Scientist: The target is a cupin domain-containing protein: MGPYTIFHAHELDWQPRREGDPRLAAGLADGLTQSRANLFRYPPGAVGRRHVDPIQEEVFVVLAGTLTVHLGEGDAPERHELAAGSVLAVRPGTALQLSNRGEEELRLFIYGAPPERGETTFLPPIG

The starting antibody Fv is: VH: QVQLVQSGAEVKKPGASVKVSCKAFGYIFTKHSIHWVRQAPGQGLEWVGWITGSKGVSNYAQKFQGRVTMTRDTSISTAYMELSRLRSDDTAVYYCARQDDDNYAFDIWGQGTMVTVSS VL: DIQMTQSPSSVSASVGDRVTIACRASESIYDDVNWYQQRPGKAPQLLIYAASNLQSGVPSRFSGSGSGTDFTLTINSLQPEDFATYYCQQSRKTPRTFGGGTKLEIK

Structure prediction before any mutation:
């Protein structure tokens, strides 16, 4: 395994997260040992899993489209709309849910450290 | 081939401790958590706890708090479970299992380590 | 803790039969249920993750369904190698919890 990996755009391996999930992910973690990274494509209406991780911090970069993010626990979390170019940094212990509530494809770069997510708790989704 | 290989069977007296090893092959050890699950003879599966590969953060089932310690050595891709103050009802096969990062299922299991506690 | 209740505790069936095993969670776990097969004297092996997704290398005669609290594992056209104990497991919260197991005996 070499010291670096280049992921050219045409070489990205876009895969659904699971059967029936409209989101596509391209994994970047094969080149990393201390962290994990993914690119995501959220078609209009796609909703990610609401979760909280007690250990992993995450950084989200909006590459295209608009990210809707719900932050916090409970039935009325904060809602934010983040345009392309926006960056969200989330410390461990903060509940979050990502979604595309717009009409254009949302593209995200998502980075997390440490790489494993063993204590992640999933929460009831927001709408 | 991705696999987990565990240390051999142990026979211990009540009050002793046991340390079981779990060596990982074929994947980047620090990118996955390792869970420990035990199975008493003729019984079902019982979760003991887990440890993260990268930072060694661990958490244990309530009934094992104070008696179990999970560690790892990233230089040899090995996780460990140590159970102290053994008693006869700790007799079980102890498995290590890798958590899949995306779906959180246990996608790779070690072969198991039989721990027998008898006087 | 989330309790996983599995039924039946055992079943006898013939090669070629269709077998269905049920698993119920004490609270909604959405689709966060996994199924494992454990052959006698062997470690468990993952069959199904996230309620209905077949693990790579698992024969297509295995399928899973359900959401919320009620889940099923189905084995179509039972084969001799399917003689084993089957466990459901929730991965929504820690501690991870397993169903009590279903022992499948081939007649």
């Amino acid at each position: 395994m070499g010291p670096y990996t280049i992921f050219h755009a045409h070489e990205l391996d876009w895969q659904p997260r699971r059967e029936g999930d409209p989101r596509l992910a391209a994994g970047l973690a094969d080149g990393l040992t201390q962290s994990r990274a993914n690119l995501f494509r959220y078609p209009p209406g796609a909703v990610g899993r609401r979760h909280v991780d007690p250990i992993q911090e995450e950084v989200f970069v909006v590459l295209a489209g608009t990210l809707t993010v719900h932050l916090g626990e409970g039935d009325a979390p904060e809602r934010h709309e983040l345009a392309a170019g926006s960056v969200l940094a989330v410390r461990p212990g903060t509940a979050l849910q990502l979604s595309n509530r717009g009409e254009e494809e949302l593209r995200l770069f998502i980075y997390g450290a440490p790489p494993e997510r063993g204590e992640t708790t999933f929460l009831p989704p927001i709408g | 081939q991705v696999q987990l290989v565990q240390s051999g069977a142990e026979v211990k007296k009540p009050g002793a401790s046991v340390k079981v090893s779990c060596k990982a092959f074929g994947y980047i050890f620090t990118k996955h958590s390792i869970h420990w699950v035990r199975q008493a003879p003729g019984q079902g599966l019982e979760w003991v706890g887990w440890i993260t590969g990268s930072k060694g953060v661990s958490n244990y089932a309530q009934k094992f708090q104070g008696r179990v310690t999970m560690t790892r050595d990233t230089s040899i891709s090995t996780a460990y479970m140590e159970l102290s103050r053994l008693r006869s009802d700790d007799t079980a096969v102890y498995y290590c299992a890798r958590q899949d990062d995306d779906n959180y299922a246990f996608d790779i299991w070690g072969q198991g380590t039989m721990v027998t506690v008898s006087s | 803790d989330i309790q996983m209740t599995q039924s039946p505790s055992s079943v006898s069936a013939s090669v070629g039969d269709r077998v269905t095993i049920a698993c119920r969670a004490s609270e909604s776990i959405y689709d966060d249920v996994n199924w494992y097969q454990q052959r006698p004297g062997k470690a468990p092996q993952l069959l199904i993750y996230a309620a209905s997704n077949l693990q790579s290398g698992v024969p297509s005669r295995f399928s899973g369904s359900g959401s919320g609290t009620d889940f099923t594992l189905t084995i179509n056209s039972l084969q001799p190698e399917d003689f084993a104990t089957y466990y459901c497991q929730q991965s929504r919260k820690t501690p991870r919890t397993f169903g009590g197991g279903t022992k499948l005996e081939i007649k």

Colleague: Every structure and binding outcome we discuss is computed, not measured.

Scientist: Numbering each chain sequentially, what happens in the first trial, VH T52N with D102W?

Colleague: The pair is predicted to be severely damaging. In the template, our best design so far, VH T52 rests against target E116, and VH D102 forms salt bridges with target R17 and R36. Tryptophan cannot pair with those charges, but the variant has no reliable pose, and either mutation could be responsible.

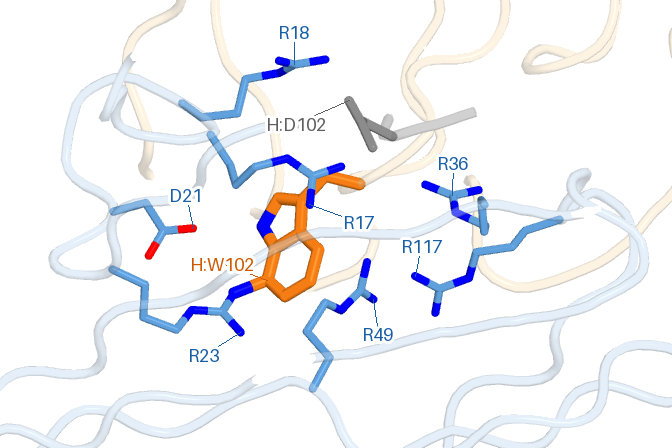
VH D102W near target R17, R18 and R36, with the old side chain gray, the new orange and target residues blue. Only one of the repeated predictions is pictured each time, with dashes for its possible hydrogen bonds; the description keeps to bonds found in a majority of the models.

Scientist: What about VL D31L?

Colleague: Binding becomes far less likely, by the model. The variant's placement is uncertain, but neutral leucine cannot keep the aspartate's salt bridge to target R18, suggesting that this charge matters.

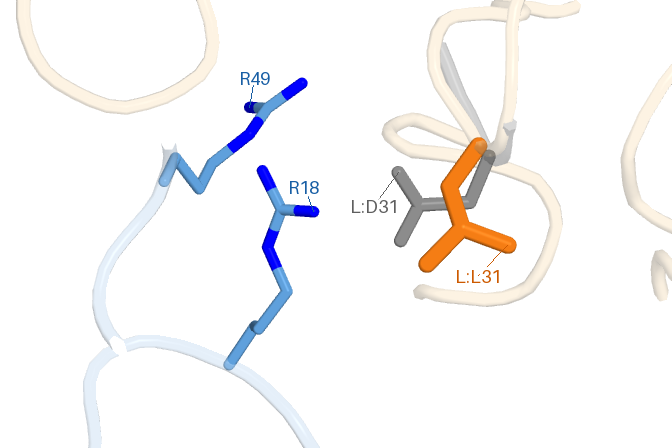
VL D31L overlaid on the template's pose, near target R18 and R49.

Scientist: And VH V57T?

Colleague: It is predicted to be very damaging. Valine lies against target I55. Threonine swaps a methyl for a hydroxyl, probably a poor match for that nonpolar neighbor, though no dependable pose confirms this.

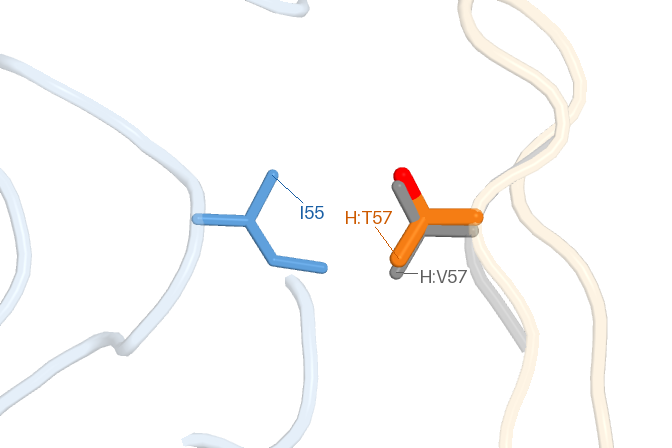
VH V57T beside target I55.

Scientist: How does VH D101W with VL T94R fare?

Colleague: The model makes it much less likely to bind. VH D101 forms a salt bridge with target R36, while VL T94 has no steady contact. Lost charge pairing or added bulk could hurt, but the complex is too uncertain to tell.

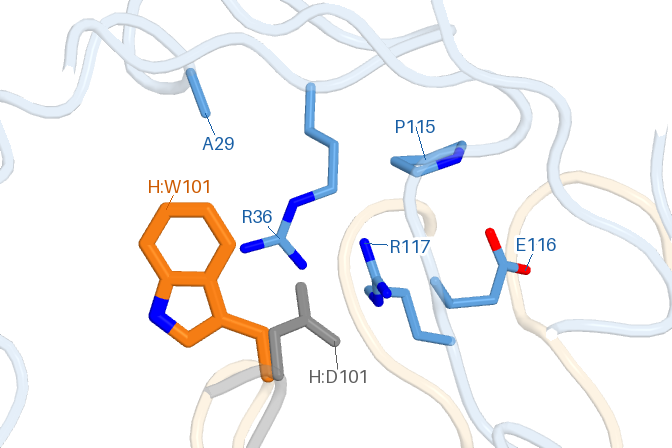
VH D101W overlaid on the template's pose, near target R36, E116 and R117.

Scientist: VH G53A with S54I?

Colleague: That is predicted to be damaging. Both original residues hydrogen-bond to target E116 through their backbones, and serine adds a bond from its hydroxyl. Isoleucine lacks that group, a possible cause, although the new contacts are unresolved.

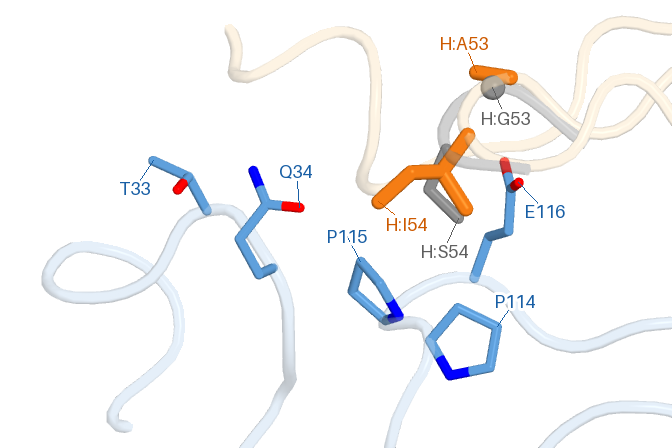
VH G53A and S54I near target P114, P115 and E116.

Scientist: What does VH T52Y do alone?

Colleague: It makes binding far less likely in the model, with no convincing pose. Threonine fits against target E116, where a large ring may lack room.

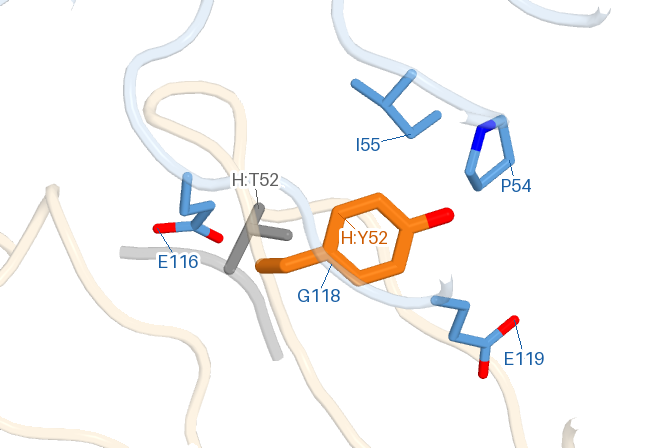
VH T52Y near target P54, I55 and E116.

Scientist: And VL Y30M with D31S?

Colleague: Together they are predicted to be damaging. The tyrosine lies against target P124 and P125, and aromatic rings suit proline surfaces. Both that ring and the charge facing target R18 disappear, so either loss might explain the result. The variant cannot be placed reliably.

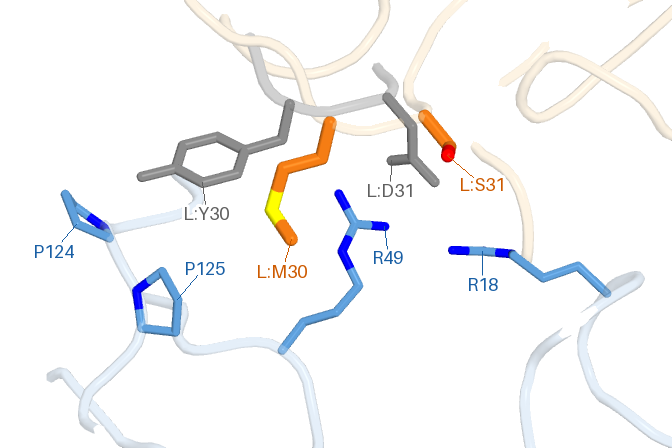
VL Y30M and D31S near target R18, P124 and P125.

Scientist: How about VH T30R with K31I?

Colleague: The predicted damage is large. VH T30 and K31 hydrogen-bond to the target backbone at T33 and A29, respectively, and the lysine also touches target P115. Isoleucine's side chain cannot donate a hydrogen bond, but without a trustworthy pose the cause stays open.

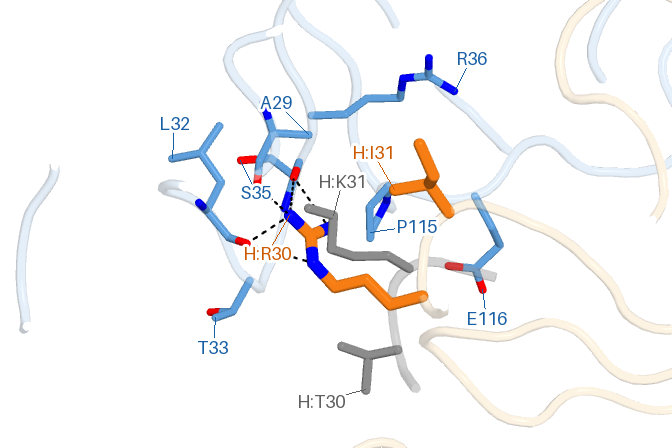
VH T30R and K31I near target A29, T33 and P115.

Scientist: What about VH T30I with VL T94S?

Colleague: This is predicted to be strongly advantageous and becomes the template. VH I30 gives up the bond to target T33 and only grazes the surface. VL S94, unlike the threonine, touches and hydrogen-bonds to target E119. VH W47 replaces VH N59 against that glutamate, and VH Q99 bonds to the backbone of target G118. The serine plausibly helps, but this trial doesn't isolate it.

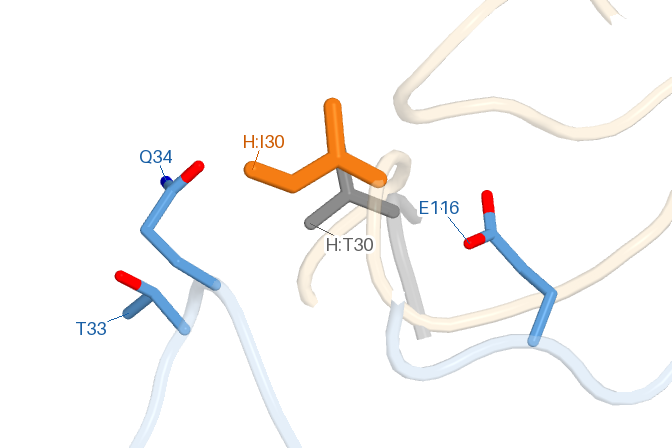
VH T30I near target T33, Q34 and E116.

Scientist: From that template, VL S94H?

Colleague: Binding is much less likely, by the model. Histidine still touches target E119, but the hydrogen bond goes, as do VH W50's bond and VH W47's contact with that glutamate. VH V57 also leaves target I55. The larger side chain seems to unsettle the whole patch.

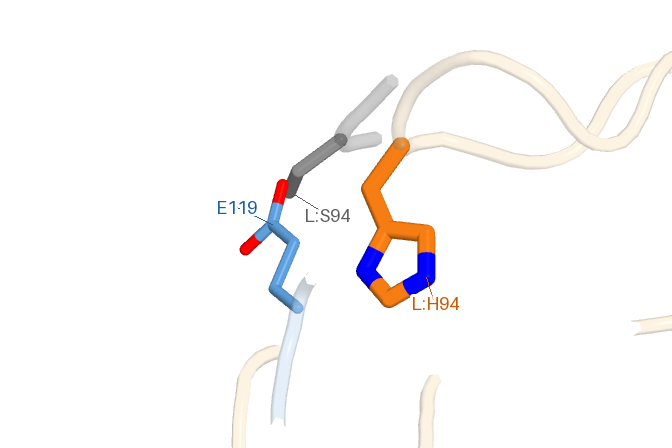
VL S94H beside target E119.

Scientist: And VH T52S with D101N?

Colleague: The pair is predicted to be advantageous, so both carry forward. VH S52 hydrogen-bonds to target E116, where threonine only rested against it and target I55. VH N101 keeps the aspartate's hydrogen bonds to target R36 and R117; the template already lacks this position's salt bridge, so the charge may be dispensable. VH S33 gains bonds to target E116 and R117, though VL R96 loses its salt bridge and backbone bond to target E119.

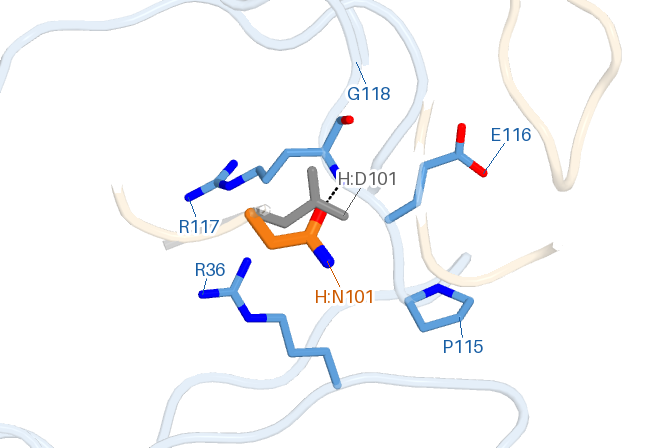
VH D101N near target R36, E116 and R117.

Scientist: What comes of VH S33G with Y104A?

Colleague: The model makes it less likely to bind. Glycine forfeits the serine's bonds to target E116 and R117. Alanine loses tyrosine's hydrogen bond to target R117 and its packing against target R117, T120 and F122. New contacts elsewhere apparently don't compensate.

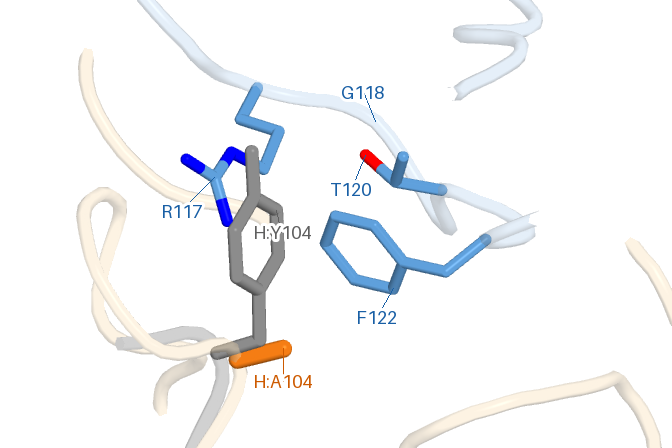
VH Y104A near target R117, T120 and F122.

Scientist: VH G53P?

Colleague: It is predicted to be advantageous and joins the template. Glycine's backbone bond to target E116 gives way to packing, and VH S33 also loses its bond to that glutamate. However, VH I30 now meets target P115, and VH W50 meets target I55. Proline may hold the loop in a better-fitting shape.

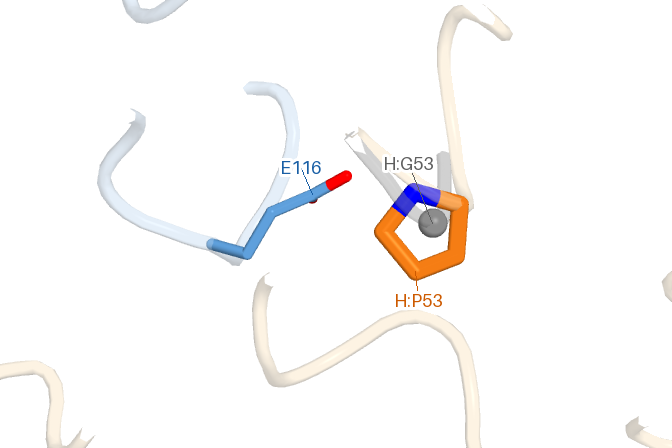
VH G53P beside target E116.

Scientist: How does VH D102F with Y104D do?

Colleague: It is predicted to be damaging. Phenylalanine only brushes target R17, losing the salt bridges to it and target R36. VH D104 gains a salt bridge to target R117 but lacks the ring's broad contact, so the exchange seems to cost more than it returns.

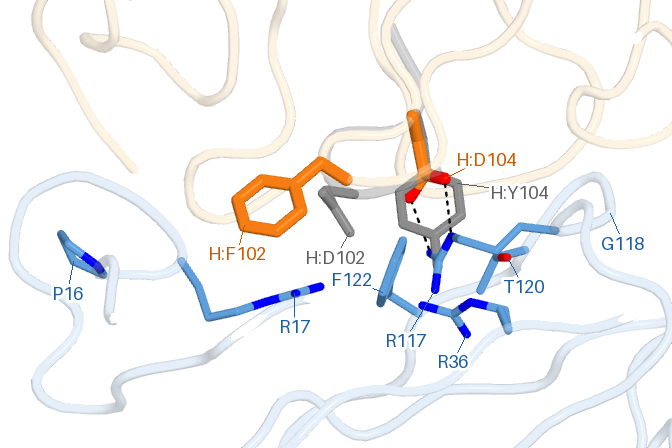
VH D102F and Y104D near target R17, R36, R117 and F122.

Scientist: And VL N53F with S94R?

Colleague: Binding is less likely, by the model. Phenylalanine lies against target R18 and E19 but loses asparagine's bond to the latter's backbone. Arginine touches target E119 without serine's hydrogen bond, and forms no salt bridge. Either loss may outweigh VL R96's new contacts with that glutamate.

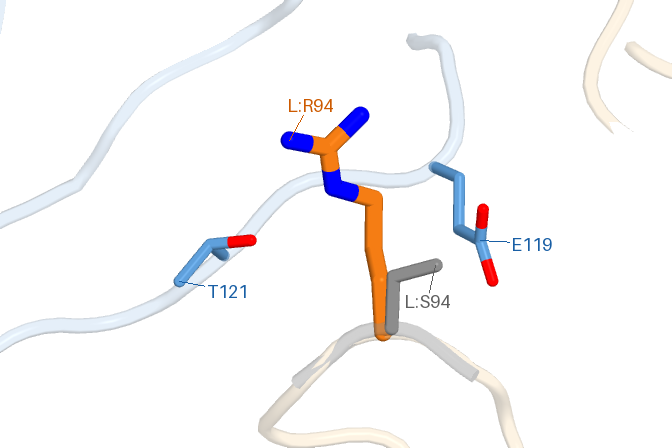
VL S94R near target E119 and T121.

Scientist: Which design ranks highest overall?

Colleague: The one carrying VH T30I, T52S, G53P and D101N with VL T94S. It has a confidently modelled interface and is predicted to be far more likely to bind than the start: VH: QVQLVQSGAEVKKPGASVKVSCKAFGYIFIKHSIHWVRQAPGQGLEWVGWISPSKGVSNYAQKFQGRVTMTRDTSISTAYMELSRLRSDDTAVYYCARQDNDNYAFDIWGQGTMVTVSS VL: DIQMTQSPSSVSASVGDRVTIACRASESIYDDVNWYQQRPGKAPQLLIYAASNLQSGVPSRFSGSGSGTDFTLTINSLQPEDFATYYCQQSRKSPRTFGGGTKLEIK

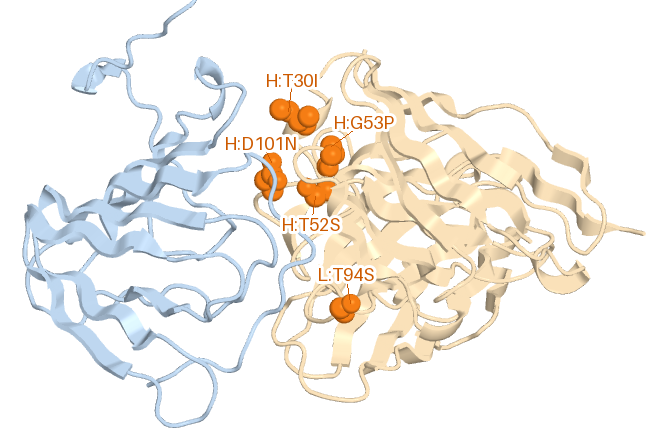
The final complex, with the target pale blue, the binder pale orange and side chains differing from the start as orange spheres.

Scientist: So what does this target want from a binder?

Colleague: The predictions favor acidic side chains facing its arginines: VL D31 at target R18, and probably VH D102 at target R17 and R36. Along the target loop from E116 to E119, they favor compact hydrogen-bonding residues, namely VH S52, S54 and N101 and VL S94, with proline at VH 53. Nonpolar contacts surround these: VH V57 and W50 on target I55, VH I30 on target P115, and VH Y104 on target F122. Several of these preferences rest only on paired mutations or modelled contacts. The predictions argue against bulk at VH 52 or VL 94, a hydroxyl at VH 57, and trading those salt bridges for hydrophobic side chains.